Design review of a minibinder against the transpeptidase ErfK/SrfK

The target is the lipoprotein-anchoring transpeptidase ErfK/SrfK from Sphingomonadaceae.

Target sequence: MKMLALALAAGALTLTAPASALTGANTIETPEAKAASAELAQDAYADFVKKFDRTSLKPNQYVWNDKGAKGEPRIVVSLEKQMAFAYRGDTLVGAASVSTAKEGKITPTGIFPVWLKKPMHYSKKYDNAPMPYMQMIDQYGIALHAGHNPGYPASAGCIRLPKDFAKNIYAMTNIGTTVHIGA

Starting binder: SEELIEAALERLREELSEKMPPDDAEKAMALIRNLFEQNRDKLKTPEAIQEMLDFFLEAIKDYEPDRQ

Structure prediction before any mutation:
């Protein structure tokens, strides 16, 4: 009894300590963070199907309904579905088709904070290409921004959003807002 | 060198403080410090540290506050 209680307490503490400690402050690309973000991406797609009564969005299309939604903003991206999802707390408020990294490039998976926001950013790497509603999430310049979606993954690693969706999430997010990117 | 990393972080703190409201600057600075820490194994030479500093300085260049 005492040994079982000690083992359960120790196991429970080590196993439960930190998906929530991974939110909000750090870029986290551990296998555990990648798995958590993949699960959140699957849950977000299910929430989208339920709330908006559809299974897909056309390139550059988005849906939005923030009716009375409250809580901290968070963003979930599904690489598999090529979609992004906006939440307040546990309430899905919007979803969009996106274009992420093309073959041979990488959009990272894991948990990422918005650490910089600019209404317009010009990418020095990409011949001063405009990046409206830019939100940078890592140390390599990966960002959420408004950009053209040709209907397939086409970026160098950033997450291209429909313009009005990019504007909506830019208005709701803060420095420190969590972005989950799941395979 | 730890001294060079702390100097880079102080330079970034000064730039962020000039460009952002205090609360945003403090949050952004904390996130940047964590990014330096997570990459400390890659920050062994002055050149590597300067390259990372230059990335952040370029990213925050011409920042306009999102306040109304």
């Amino acid at each position: 009894m005492k040994m079982l209680a000690l083992a359960l307490a120790a196991g429970a503490l080590t196993l439960t300590a930190p998906a929530s400690a991974l939110t909000g402050a750090n870029t986290i690309e551990t296998p555990e963070a990648k798995a958590a973000s993949a699960e959140l991406a699957q849950d977000a797609y299910a929430d989208f199907v339920k709330k908006f009564d559809r299974t897909s969005l056309k390139p550059n299309q988005y849906v939005w309904n923030d009716k009375g939604a409250k809580g901290e903003p968070r963003i979930v991206v599904s690489l598999e579905k090529q979609m992004a999802f906006a939440y307040r707390g546990d309430t899905l408020v919007g979803a969009a088709s996106v274009s992420t990294a093309k073959e041979g490039k990488i959009t990272p998976t894991g948990i990422f904070p918005v650490w910089l926001k600019k209404p317009m950013h010009y990418s020095k790497k990409y011949d001063n290409a405009p990046m409206p509603y830019m939100q940078m999430i890592d140390q390599y310049g990966i960002a959420l921004h408004a950009g053209h979606n040709p209907g397939y993954p086409a970026s160098a690693g950033c997450i291209r959003l429909p313009k009005d969706f990019a504007k909506n999430i830019y208005a709701m997010t803060n420095i420190g807002t969590t972005v989950h990117i799941g395979a | 060198s730890e001294e060079l990393i702390e100097a880079a972080l102080e330079r970034l703190r000064e730039e962020l403080s000039e460009k952002m409201p205090p609360d945003d600057a403090e949050k952004a600075m904390a996130l940047i410090r964590n990014l330096f820490e997570q990459n400390r194994d890659k920050l062994k030479t002055p050149e590597a540290i300067q390259e990372m500093l230059d990335f952040f300085l370029e990213a925050i260049k011409d920042y306009e506050p999102d306040r109304q």

Every structure and every effect on binding described here is computed, not measured.

If the binder is given D24→F/A28→L/A59→M, it will likely bind the target worse. In the starting design, D24 and A28 on the binder's second helix lie by target I175, while A59 on its third helix rests against target W115 and M136. The candidate cannot be placed reliably on the target. Each replacement is larger, so crowding is plausible, but no single mutation can be blamed.

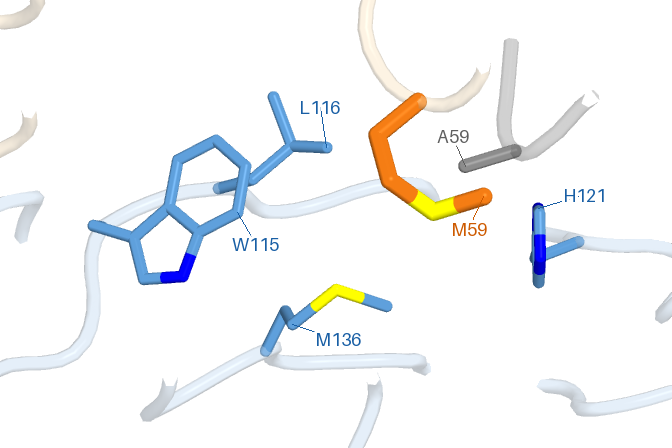
A59→M, with the old side chain gray, the new one orange, and target W115, L116, H121 and M136 blue. In every panel, a dashed line is a polar contact in that particular model; the text follows the consensus of the predictions, so the two can differ.

The predicted effect of A28→P/F55→L/Y63→G, judged against the running best, is neutral. Binder L55 keeps the phenylalanine's contacts with target Y140 and G141 but not with W115, M136 or Q139, and G63 gives up the tyrosine's packing against target L116 and K118. New contacts, including binder L35 against target W115 and D138, may compensate. The starting design stays.

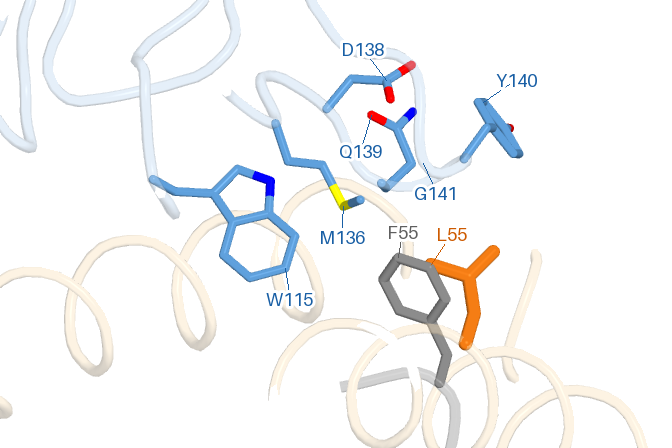
F55→L beside target W115, M136, Q139, Y140 and G141.

Here's what K27→G/E58→K/I60→Q does to this binder: it sharply lowers predicted affinity. Originally, binder K27 touches target I175, E58 touches target K124, and I60 lies against target W115 and L116. The candidate has no dependable pose, so repulsion between lysines, a less stable helix and lost hydrophobic packing are only possible explanations.

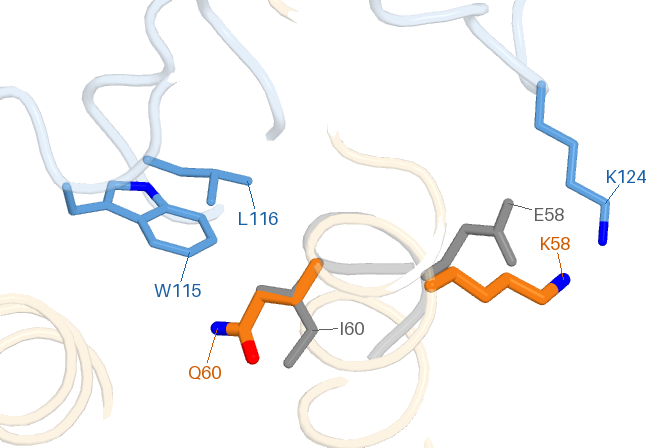
I60→Q and E58→K, laid onto the earlier design's pose, with target W115, L116 and K124.

Note on F56→W: predicted binding goes down steeply. Binder F56, on the third helix, sits against target W115, and with tryptophan in its place the docking becomes uncertain. Since this mutation comes alone and preserves aromatic character, the likely inference is that the larger ring system does not fit.

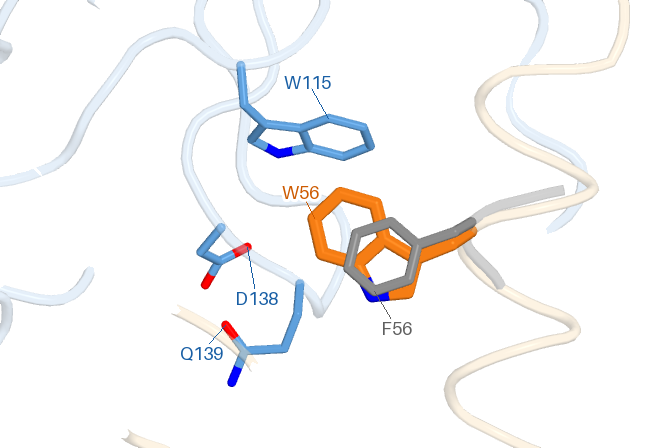
F56→W near target W115, D138 and Q139.

The M52→S/F55→L/F56→W candidate is expected to bind the target worse. Binder M52 normally contacts target Q139, beside the patch covered by the binder's F55 and F56. Once again a design containing W56 has no trustworthy pose, so shrinking its neighbours does not appear to rescue it.

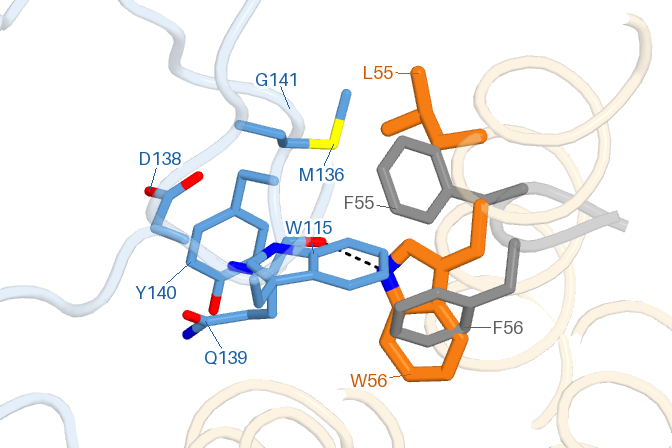
F55→L and F56→W with target W115, M136, Q139 and Y140.

For I32→T/F55→S/I60→F, computed binding is far weaker than that of the running best. The original binder residues all touch target W115. Making positions 32 and 55 smaller and more polar may strip hydrophobic cover from that tryptophan, although the candidate's placement is too uncertain to confirm this.

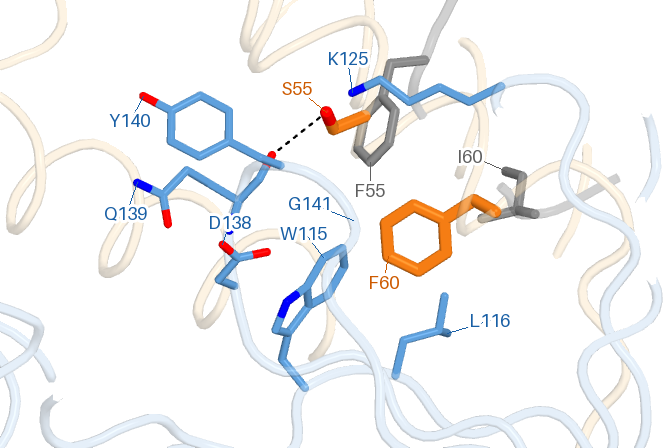
F55→S and I60→F with target W115, L116, Q139 and Y140.

If the binder is given D66→L, its predicted binding hardly changes. D66, in the binder's tail, touches target Y170, whereas leucine finds no lasting partner. That contact seems dispensable, and the starting design remains the running best.

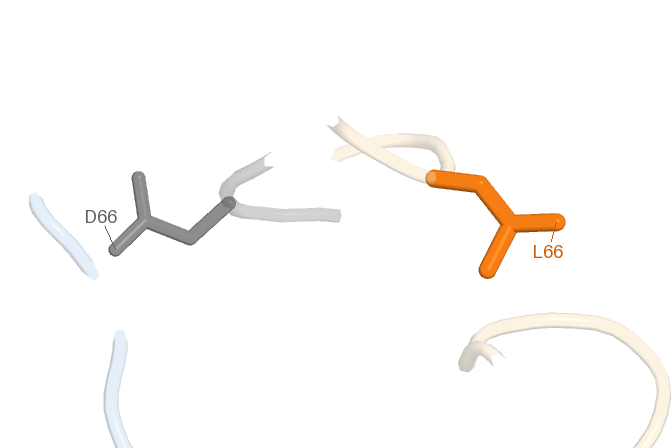
D66→L, with the old binder laid onto the new pose and no target residue near enough to draw.

The modelled effect of P21→R/K27→R/A28→S on binding is an improvement. Binder A28 only grazes target W115 and I175, but serine adds a hydroxyl and hydrogen bonds to the backbone of W115. Binder R27 lies against target I175 as lysine does, and position 21 has no stable target contact in either form. The new hydrogen bond is the most apparent explanation, though it is not tested alone. All three mutations are carried forward.

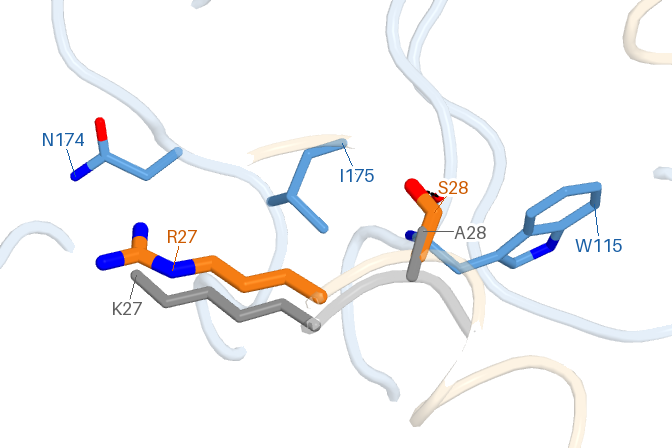
K27→R and A28→S beside target W115, N174 and I175.

Here's what N34→F does: it lowers predicted affinity. N34, on the binder's second helix, touches and hydrogen bonds to target N26. Phenylalanine cannot form that bond and leans on target I28 instead, and the binder shifts. Fresh packing elsewhere apparently fails to make up for the change, and N34 stays.

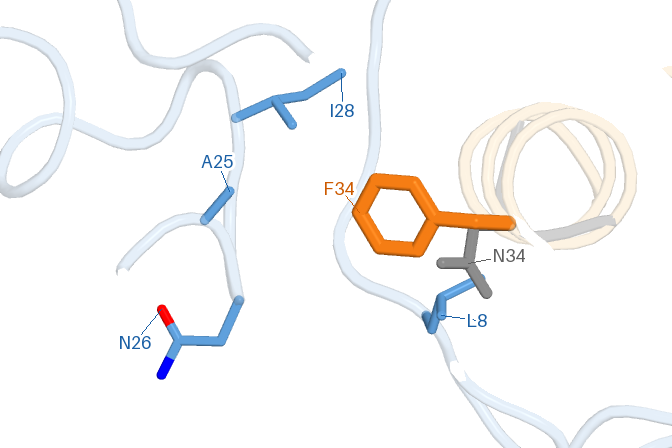
N34→F, with the old binder laid onto the new pose, near target L8, A25, N26 and I28.

Note on L31→A: predicted binding goes up by a large margin. Leucine on the binder's second helix meets target P113 and W115, while alanine retains P113. Binder M20, L35 and F56 gain contacts with target I175, D138 and Q139 respectively, although hydrogen bonds to target N26 and K118 disappear, as does binder A59's contact with target M136. The smaller side chain may let the surrounding surface settle more comfortably. This becomes the running best.

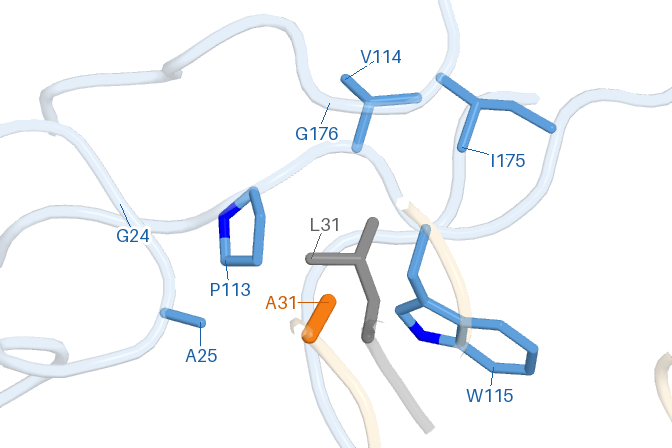
L31→A among target G24, A25, P113, W115 and I175.

The R27→K candidate is predicted to bind about as well as the running best. Either side chain rests against target I175, presumably through its hydrocarbon stem. This reversal suggests that arginine contributes little to the earlier gain, but the binder keeps R27.

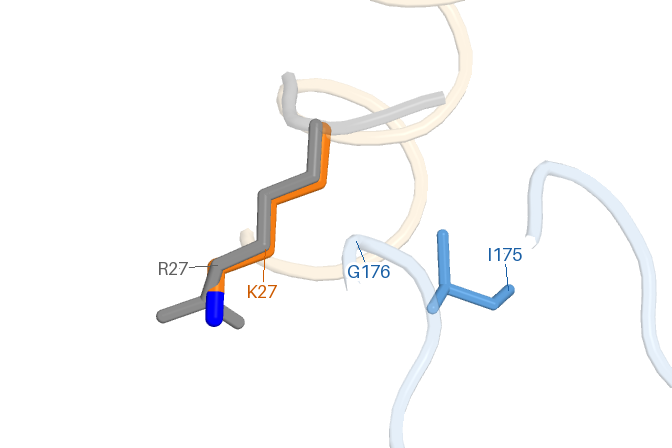
R27→K next to target I175 and G176.

For F56→Y/A59→G/D62→E, modelled binding is much weaker than that of the running best. Binder Y56 still touches target W115 and Q139, and E62 preserves the salt bridge to target K118. Glycine, however, loses alanine's packing against W115 and its backbone hydrogen bond to K118, and binder I60 comes away from target W115 and L116. Glycine may loosen the end of the third helix, though the other mutations could also contribute.

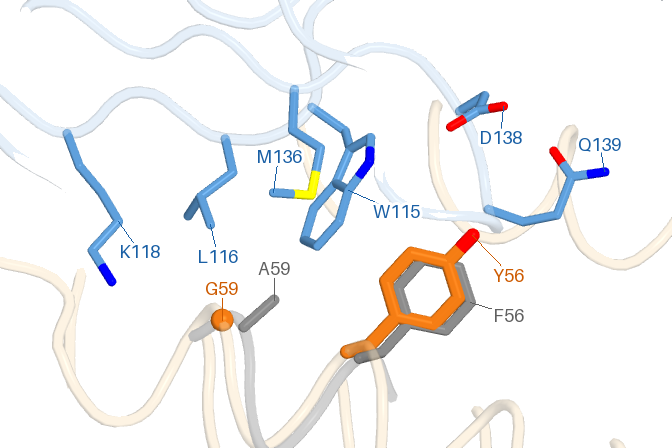
F56→Y and A59→G with target W115, L116, K118 and Q139.

If the binder is given M20→H/S28→R/A59→N, it is expected to bind far worse. H20 loses methionine's contact with target I175, and R28 trades the hydrogen bond to target W115 for packing against I175. N59 reaches target L116 and M136 as well as W115, but lacks the backbone bond to target K118. The binder also moves, perhaps because arginine needs more room than serine.

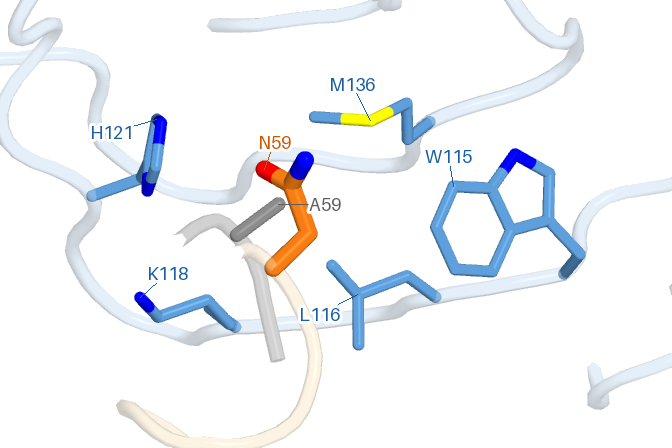
A59→N with target W115, L116, K118, H121 and M136.

The computed effect of F55→L, judged against the running best, is a reduction in binding. The binder's phenylalanine spans target W115, M136, Q139, Y140 and G141, while leucine reaches only Q139 and Y140. A broad ring seems to cover this patch better. The earlier neutral candidate containing L55 has a different background and accompanying mutations, which may mask the cost.

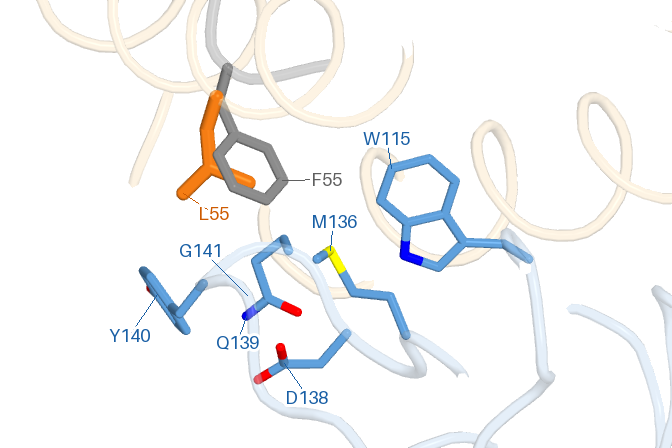
F55→L facing target W115, M136, Q139, Y140 and G141.

Here's what D24→S/I32→M/F55→M does: it greatly lowers predicted affinity. Binder S24 retains little of aspartate's contact with target I175, M32 still meets target W115, and M55 loses the ring's reach to target M136 and G141. Thinner packing and more flexible side chains may both matter, but their shares cannot be separated. The running best is unchanged.

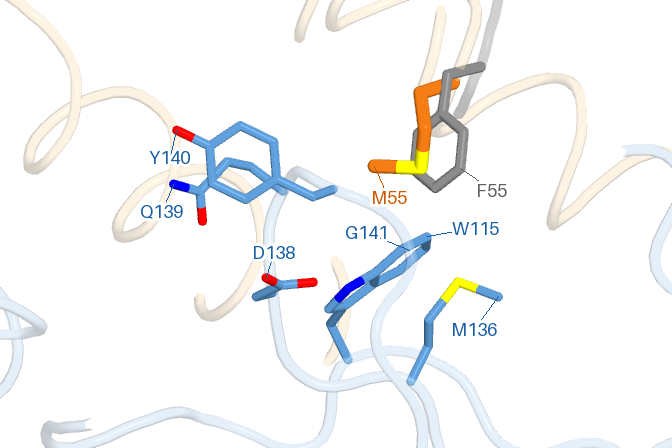
F55→M facing target W115, M136, Q139, Y140 and G141.

Note on L12→I/N34→G/A59→E: predicted binding goes up. Binder E59 keeps alanine's contact with target W115 and its backbone bond to target K118, and adds packing against target M136 and a hydrogen bond to target H121. G34 gives up asparagine's contacts with target A25, N26 and I28, while nearby binder Q38 gains a hydrogen bond to the backbone of target E29. Position 12, on the binder's first helix, has no persistent target contact before or after. Glutamate's reach and polar tip offer a plausible explanation, but no mutation is isolated. All three are kept.

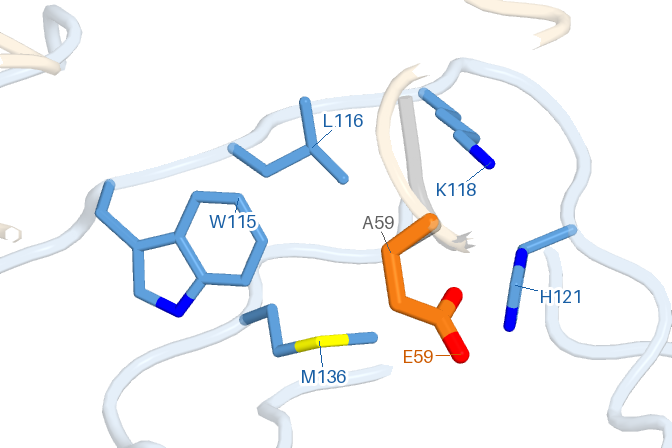
A59→E with target W115, L116, K118, H121 and M136.

The best design overall carries L12→I/P21→R/K27→R/A28→S/L31→A/N34→G/A59→E. It is predicted to bind far better than the starting design, and its interface is modelled with confidence.

Final binder: SEELIEAALERIREELSEKMRPDDAERSMAAIRGLFEQNRDKLKTPEAIQEMLDFFLEEIKDYEPDRQ

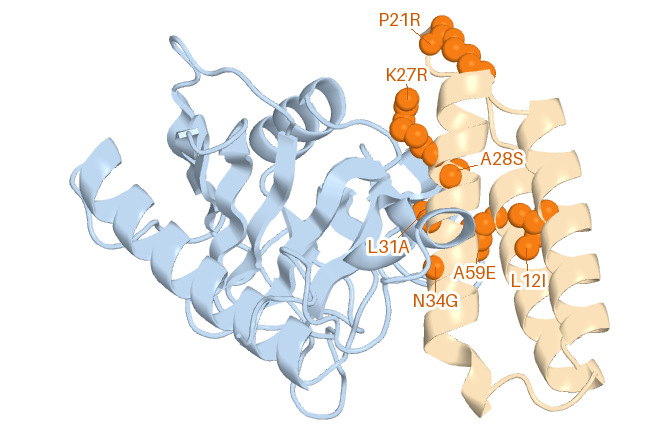
The whole final complex, with the target pale blue, the binder pale orange, and side chains that differ from the start as orange spheres.

The predictions favor a binder that surrounds target W115 with hydrophobic side chains from its second and third helices, here I32, L35, F55, F56 and I60. Single mutations give the firmest guidance: alanine over leucine at binder position 31, phenylalanine over leucine at 55, and phenylalanine over tryptophan at 56.

Around that core, the favored design has a small hydrogen-bonding serine at 28 and a glutamate at 59 that reaches target H121, although both are supported only by combined mutations. Binder Q38, N39 and K42 hydrogen bond to target E29, Q139 and Y140 respectively, and the acidic E58 and D62 pair with target K124 and K118. Binder M20, D24 and R27 cover target I175, with lysine serving about equally well at 27.

The predictions argue against extra bulk at binder positions 31 and 56, phenylalanine at 34, and removing the ring at 55. More tentatively, because these mutations come in groups, they also disfavor leucine or arginine at 28, lysine at 58, glycine at 59, and replacing I32 or I60.